Biochemist: Our target is a phage protein, with this sequence: MKTLHGRCIRRWKLRFKDICDSKVSSYFRKRDLKGFCRESGVITADAMIEDMAFNNAKFDFDGEYHGWSPEFSKFFDENREKYITEAHLFLNEEATNDEIDDLIEEEISNWN

The starting design is an 80-residue minibinder: MRKSRAERVHEAMAPKQRRRFAKFPVRVIKAIEEGRPKSQEVKDIYMFLKLNRDFFEKVVKDDPELWEILEELFEILESL

Predicted structure:
Amino acid sequence: MKTLHGRCIRRWKLRFKDICDSKVSSYFRKRDLKGFCRESGVITADAMIEDMAFNNAKFDFDGEYHGWSPEFSKFFDENREKYITEAHLFLNEEATNDEIDDLIEEEISNWN
Amino acid sequence: MRKSRAERVHEAMAPKQRRRFAKFPVRVIKAIEEGRPKSQEVKDIYMFLKLNRDFFEKVVKDDPELWEILEELFEILESL
């Protein structure tokens, strides 16, 4: 079984496979490449989980996908663990590689 | 106010990418100045940097010293 976090880490590793397999890879420290992919994969997975948890909570709160209010913020904070757990379980089963790759490419496009 | 998924990823990633990748041009230019890479390896390095120039420019853009090193590296490689 593959967790969302493990899958995101693997997608980041695949995205940098050309660097890892190249003759130039000796000019990177190996632990930097591995650590970057692990950290990036965790960040990516956590963002996917939080986004889904928030959207699911918003829908339960008032039937809408968008919007924010102090009342909703309090509802989400009070129910965060439930929505996070449910989103995590769902994404472990249902997240696609394309969805993960889109986040990776969007992040790389924002590198400054 | 809620940040998008992409914004969350980017805010968390930026210090890590700079920390982990910023020294690549420094390591390459030092190796070339010391005569360590063979002729074919130098060609491979140049091709790699050309194909990934936008990435490395983004990695070093906020550090003028590293920016100058990246530009010097391209000048050296293009002169070979």
């Amino acid at each position: 079984m593959k967790t969302l976090h493990g899958r995101c880490i693997r997608r980041w590793k695949l995205r940098f496979k050309d660097i890892c397999d190249s003759k130039v890879s000796s000019y990177f420290r190996k632990r930097d490449l591995k650590g970057f992919c692990r950290e990036s994969g965790v960040i990516t997975a956590d963002a996917m989980i939080e986004d889904m948890a928030f959207n699911n909570a918003k829908f339960d709160f008032d039937g809408e996908y968008h919007g924010w209010s102090p009342e909703f913020s309090k509802f989400f904070d009070e129910n965060r663990e439930k929505y996070i757990t449910e989103a995590h379980l769902f994404l472990n089963e249902e997240a696609t590689n394309d969805e993960i790759d889109d986040l990776i490419e969007e992040e790389i496009s924002n590198w400054n | 106010m809620r940040k998008s998924r992409a914004e969350r990823v980017h805010e968390a990633m930026a210090p890590k990418q700079r920390r982990r990748f910023a020294k690549f041009p420094v390591r390459v230019i030092k190796a070339i100045e010391e005569g360590r890479p063979k002729s074919q390896e130098v060609k491979d390095i140049y091709m790699f940097l050309k194909l990934n120039r936008d990435f490395f420019e983004k990695v070093v853009k906020d550090d003028p010293e590293l920016w100058e090193i990246l530009e010097e590296l391209f000048e050296i490689l293009e002169s070979l």

How does it sit?

Structural biologist: Its first helix supplies most of the interface, running from an acidic patch around target Asp51, past Ile43 and Phe36, to Phe28 and Tyr27. Its second helix adds contacts near target Tyr27 and Trp111. These structures and binding effects, however plausible, are computed rather than measured.

Biochemist: With that as the baseline, what do Ala6→Leu and Gln40→Ile do to the binder?

Structural biologist: Together they are predicted to be harmful. Ala6, in the first helix, touches target Glu106, while Gln40, in the second, has no steady partner. Leucine may suit that acidic neighbour poorly, but the mutant has no reliable pose, and neither replacement is isolated.

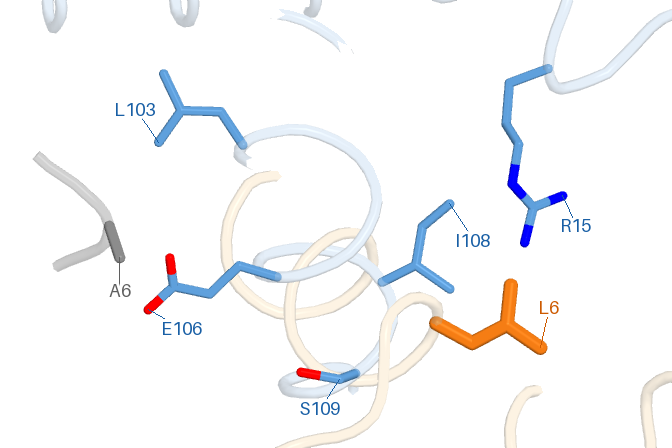
Ala6→Leu near target Leu103 and Glu106, with the old side chain gray, the new one orange and target residues blue. In every panel, a dashed line is a polar contact in that particular model; a bond that most other predictions lack is treated as absent in the text.

Biochemist: What about Met47→Glu?

Structural biologist: It is predicted to improve binding and joins the baseline. Neither side chain makes steady target contact from this second-helix position. Binder Val9 gains a contact with target Leu103, but the contacts offer no direct explanation.

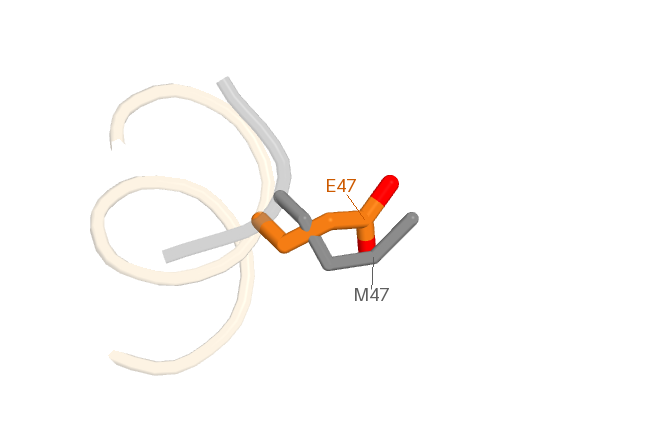
Met47→Glu, with no target residue close enough to draw.

Biochemist: And Met13→Phe?

Structural biologist: The modelled interaction gets much weaker. Met13 reaches from the first helix in among target Trp12, Phe36, Ser40, Ile43 and Glu107. The mutant cannot be placed confidently, perhaps because a rigid ring fits badly where flexible methionine can bend.

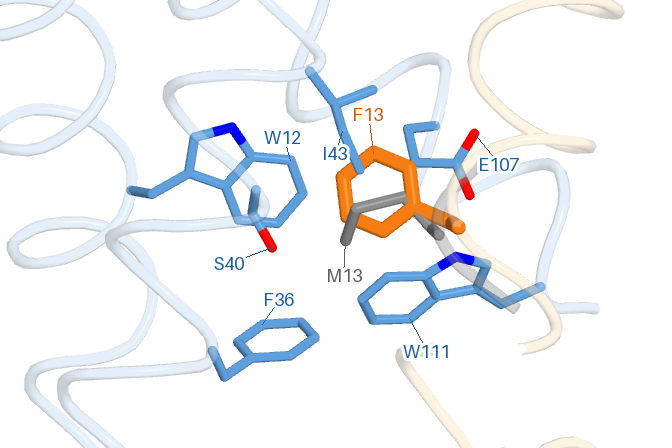
Met13→Phe among target Trp12, Phe36, Ser40 and Ile43.

Biochemist: How do His10→Ala, Gln17→Glu and Phe21→Tyr fare in the first helix?

Structural biologist: They are expected to hurt badly. His10 and Gln17 hydrogen-bond to target Glu107, and Phe21 nestles against target Phe16, Phe28 and Phe36. No dependable pose emerges. A lost hydrogen bond, repulsion between acids or a buried hydroxyl could each contribute.

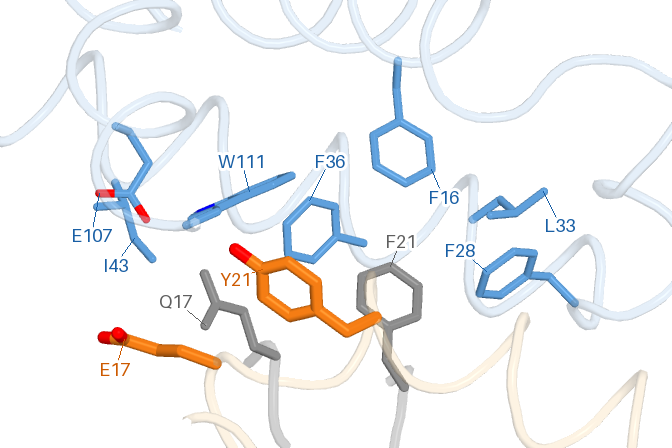
Phe21→Tyr and Gln17→Glu near target Phe28, Phe36 and Glu107.

Biochemist: What does Phe21→Leu do alone?

Structural biologist: It is predicted to impair binding, and the pose becomes uncertain. Leucine is still hydrophobic, but probably fills the space between the target's phenylalanines less well than a broad, flat ring.

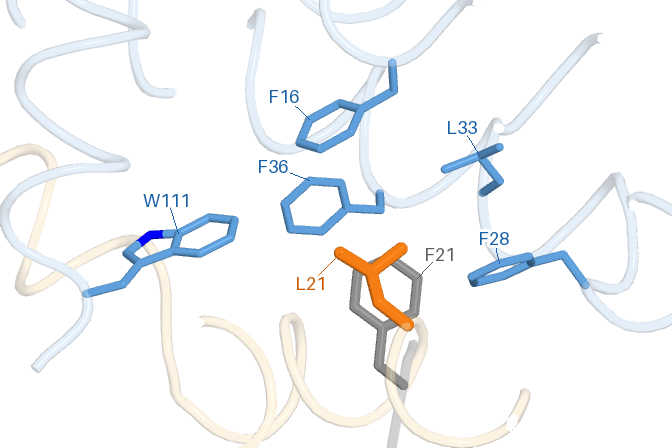
Phe21→Leu beside target Phe16, Phe28 and Phe36.

Biochemist: And Phe21→Leu with Phe48→Gly?

Structural biologist: The modelled interaction gets weaker. Leu21 keeps target Phe28 and Phe36 but loses Phe16. In the second helix, Phe48 rests on target Val24 and Phe28, whereas glycine only grazes Ser22. Reduced hydrophobic packing is a likely cause, though it is unclear why this mutant holds a pose when Phe21→Leu alone does not.

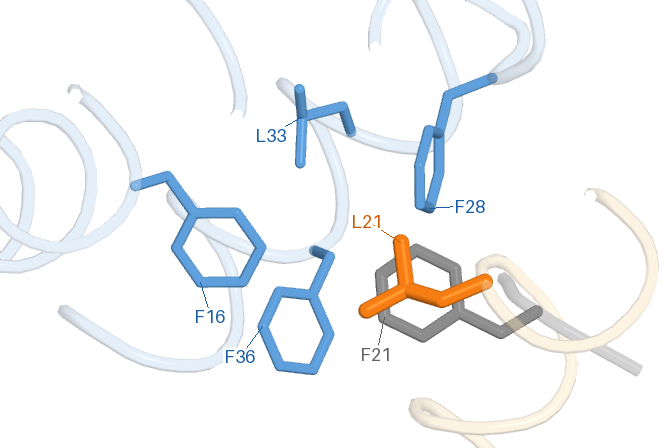
Phe21→Leu with target Phe16, Phe28, Leu33 and Phe36.

Biochemist: What happens with Arg8→Lys and Met13→His?

Structural biologist: The pair is predicted to be very harmful, leaving no trustworthy pose. Arg8, in the first helix, forms a salt bridge with target Glu50. Lysine keeps the charge with less reach, while histidine brings a polar ring into methionine's largely hydrophobic niche. Either could matter.

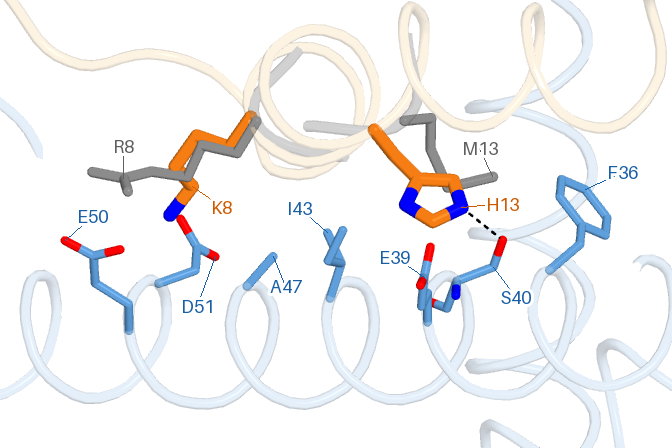
Met13→His and Arg8→Lys near target Phe36, Ile43 and Glu50.

Biochemist: How about His10→Lys?

Structural biologist: That replacement is expected to hurt. Histidine hydrogen-bonds to target Glu107 and lies against Asn110, whereas lysine merely brushes Asn110 and Asn112. Binder Arg5 and Arg8 find new salt bridges, apparently without making up the loss.

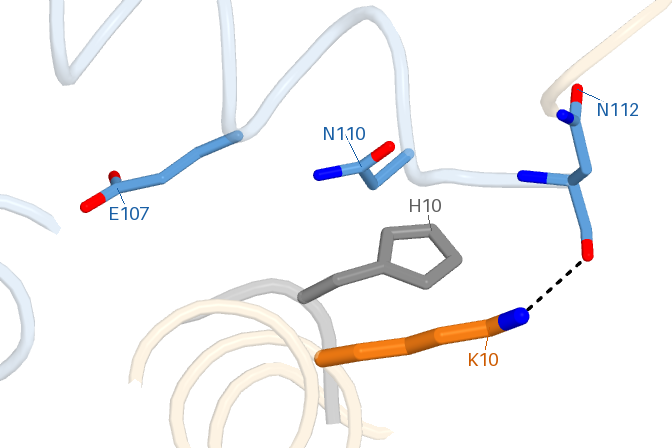
His10→Lys beside target Glu107, Asn110 and Asn112.

Biochemist: And Val9→Lys?

Structural biologist: It is predicted to impair binding severely. Val9, in the first helix, tucks against target Ile43, Leu103 and Glu107. The mutant's placement is uncertain, but a long, charged chain probably cannot use this compact, partly greasy site, despite the nearby acid.

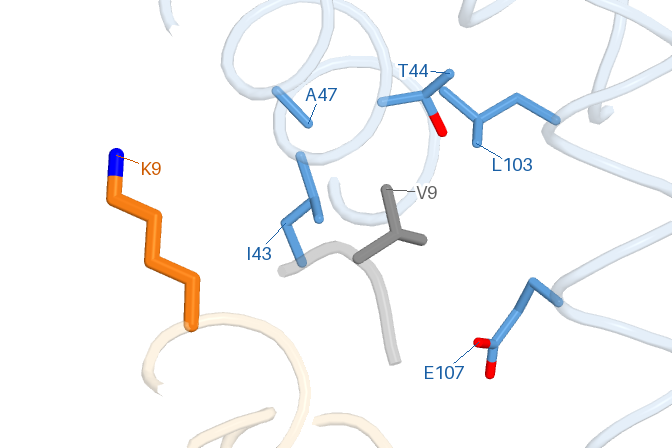
Val9→Lys among target Ile43, Leu103 and Glu107.

Biochemist: What comes of Phe24→Trp with Glu41→Met?

Structural biologist: The modelled interaction gets far weaker, with no convincing pose. Phe24, in the first helix, meets target Val24, Tyr27 and Phe28, and Glu41, in the second, hydrogen-bonds to that tyrosine. Tryptophan may be too bulky and methionine is a poor hydrogen-bond partner, but their effects cannot be separated.

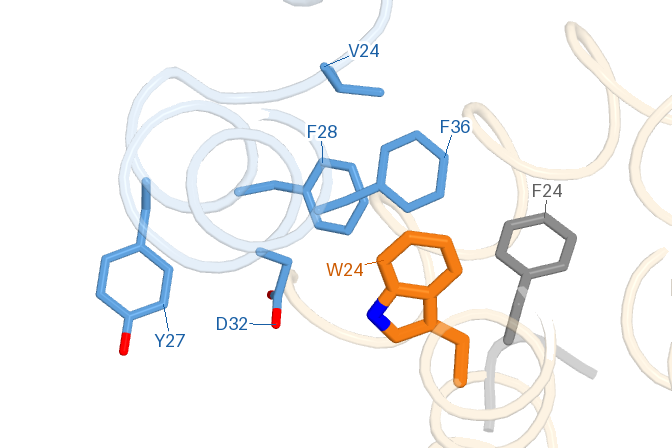
Phe24→Trp near target Val24, Tyr27 and Phe28.

Biochemist: What about Arg2→Leu, in the opening loop?

Structural biologist: It is expected to hurt greatly, and the binder's position becomes unreliable. In the baseline, Arg2 simply leans on target Phe54, which hardly explains so large an effect. Its positive charge may matter beside the target's acidic patch.

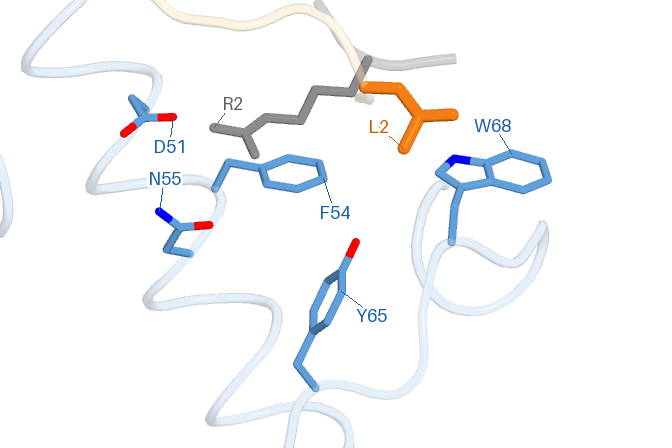
Arg2→Leu near target Asp51 and Phe54.

Biochemist: And Phe55→Asp, in the second helix?

Structural biologist: This mutant is predicted to be harmful. Phe55 lies against target Trp111. Where aspartate would sit is unresolved, but a short, charged group is probably a poor partner for that large ring.

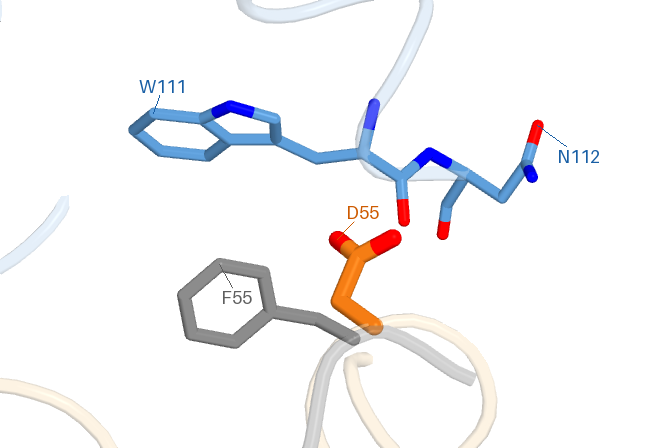
Phe55→Asp beside target Trp111 and Asn112.

Biochemist: How does the combination of Met13→Phe, Arg20→Leu and Phe21→Leu behave?

Structural biologist: It is predicted to impair binding sharply and yields no clear pose. Arg20, in the first helix, makes salt bridges to target Asp32 and Glu39, which leucine cannot form. However, the other two replacements are each unfavorable alone, so this says little about Leu20.

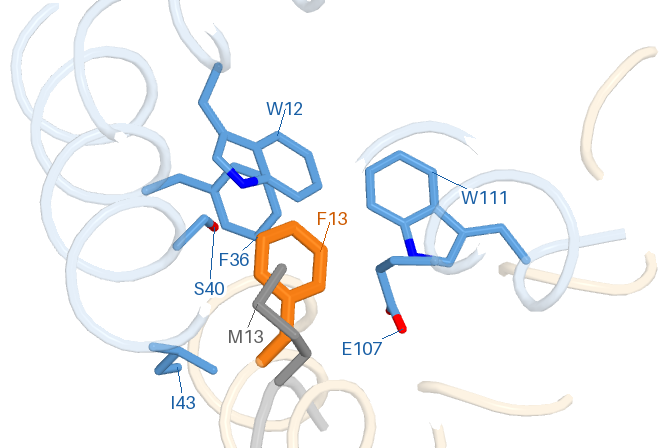
Met13→Phe near target Trp12, Phe36 and Ile43.

Biochemist: What of Ala12→Ser, Phe21→Ser and Pro37→Ala?

Structural biologist: They are expected to hurt substantially. Ala12, in the first helix, touches target Ile43, and Pro37, in a loop, skims target Tyr27. The mutant lacks a reliable pose. Losing the Phe21 ring from its aromatic cluster is a plausible cause, though the others may contribute.

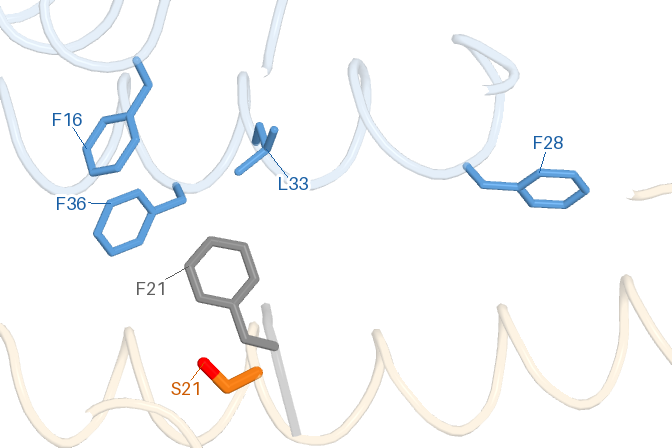
Phe21→Ser among target Phe16, Phe28 and Phe36.

Biochemist: And His10→Gly?

Structural biologist: The modelled interaction gets weaker, and the pose is in doubt. Glycine has no side chain to take over histidine's contacts with target Glu107 and Asn110, and it may loosen the helix.

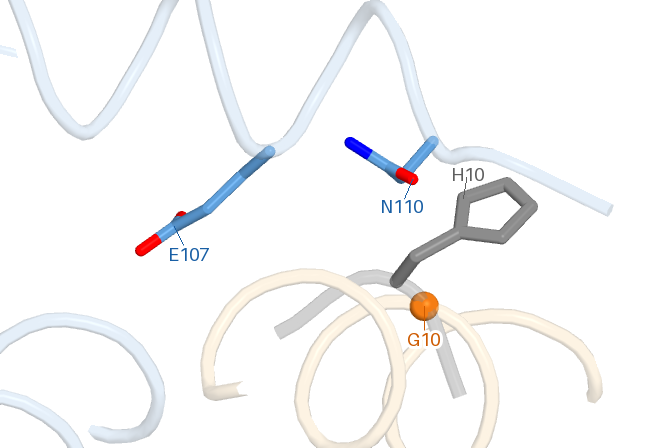
His10→Gly beside target Glu107 and Asn110.

Biochemist: What do Arg19→Val and Phe21→Arg do?

Structural biologist: They are predicted to be highly harmful. Valine cannot keep the salt bridge from first-helix Arg19 to target Glu39, and Arg21 would bring charge among the target's phenylalanines. Without a dependable pose, both explanations remain tentative.

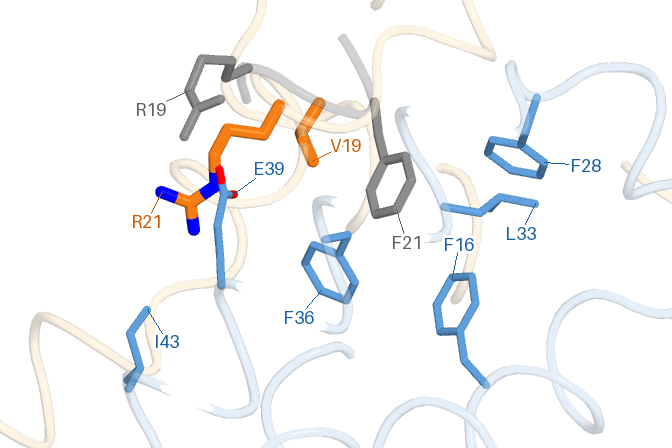
Phe21→Arg and Arg19→Val near target Phe28, Phe36 and Glu39.

Biochemist: How about Lys16→Leu with Leu66→Gly?

Structural biologist: The modelled interaction gets much stronger, and both enter the baseline. In the first helix, Lys16 touches only target Glu39, whereas leucine also reaches Phe36 and Ser40. Position 66, in the third helix, has no steady target contact either way. Binder Lys58 gains a hydrogen bond to the backbone of target Asn110, while binder Gln17 loses its bond to Glu107. Better hydrophobic packing by Leu16 seems the likeliest reason, although no mutant isolates it.

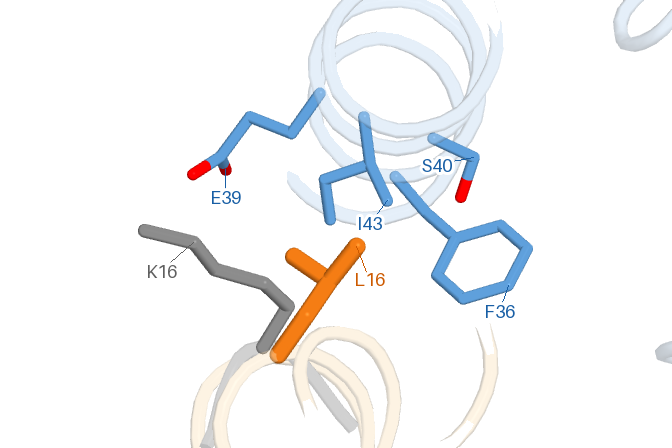
Lys16→Leu beside target Phe36, Glu39 and Ser40.

Biochemist: And His10→Lys, Arg20→Leu and Val59→Ala?

Structural biologist: Together they are predicted to be helpful, and the baseline takes all three. Position 20 trades its salt bridges for packing against target Phe28, Asp32, Leu33 and Phe36, and leaves behind the like charge of target Arg38. Binder Phe21 picks up target Phe16 and Ile19. Lys10 touches target Asn110 but lacks the Glu107 hydrogen bonds, and second-helix position 59 still has no steady partner. Since His10→Lys alone is unfavorable on an earlier baseline, Leu20 may be outweighing a cost, but that is an inference.

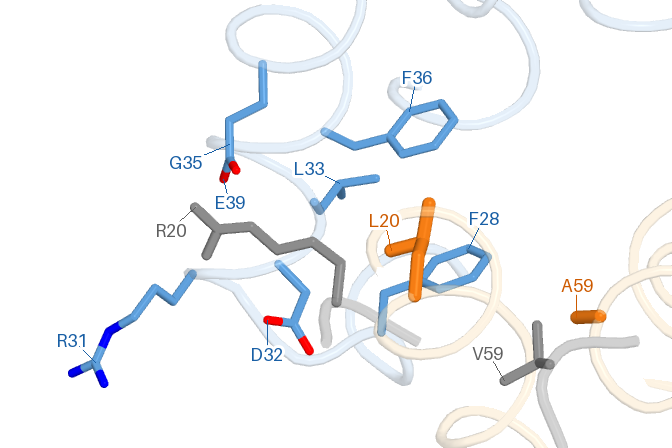
Arg20→Leu and Val59→Ala, with target Phe28, Asp32, Leu33 and Phe36.

Biochemist: What about Ala6→Pro, Leu16→Lys and Leu20→Arg?

Structural biologist: This mutant is expected to hurt considerably and cannot be positioned with confidence. It restores charged residues where both leucines cover target Phe36. Ala6 only brushes target Asn110, but proline could distort the first helix, so the reversals cannot take all the blame.

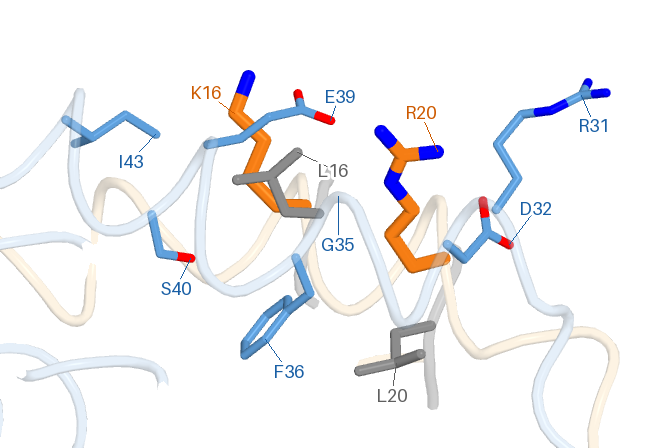
Leu20→Arg and Leu16→Lys near target Asp32, Phe36 and Glu39.

Biochemist: Which design comes out best overall?

Structural biologist: The one carrying His10→Lys, Lys16→Leu, Arg20→Leu, Met47→Glu, Val59→Ala and Leu66→Gly, which is predicted to bind far better than the start. Its sequence is: MRKSRAERVKEAMAPLQRRLFAKFPVRVIKAIEEGRPKSQEVKDIYEFLKLNRDFFEKAVKDDPEGWEILEELFEILESL

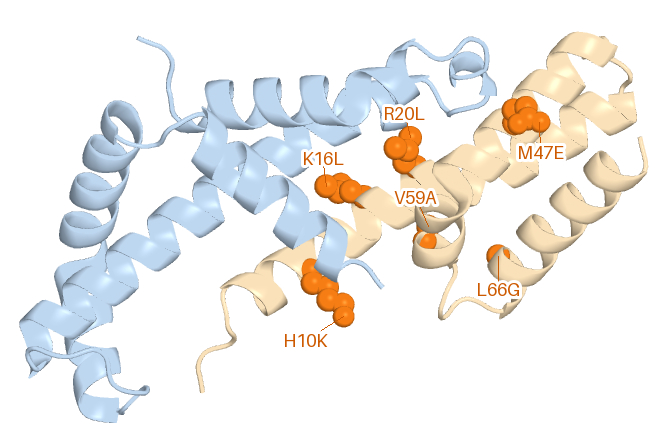
The final complex, with the target pale blue, the binder pale orange and side chains that differ from the start as orange spheres.

Biochemist: So what does this target want from a binder?

Structural biologist: The predictions favor a closely fitted hydrophobic face on the binder's first helix: compact Val9 and flexible Met13 beside target Ile43, leucines at 16 and 20 over target Phe36, and phenylalanines at 21 and 24 against target Phe28. Binder Phe48 and Phe55 extend that surface from the second helix. Around it, the favored design keeps Arg2, Arg5, Arg8 and Arg19 near target acids, and Glu41 hydrogen-bonded to target Tyr27.

They disfavor rings at binder position 13, lysine at 9, aspartate at 55, leucine at 2 and giving up Phe21. At position 10, histidine fares better than lysine or glycine in single replacements, even though the best design carries lysine. Support for the two leucines comes only from combined replacements, but it suggests that covering the surface around target Phe36 is worth more than pairing with the acids beside it.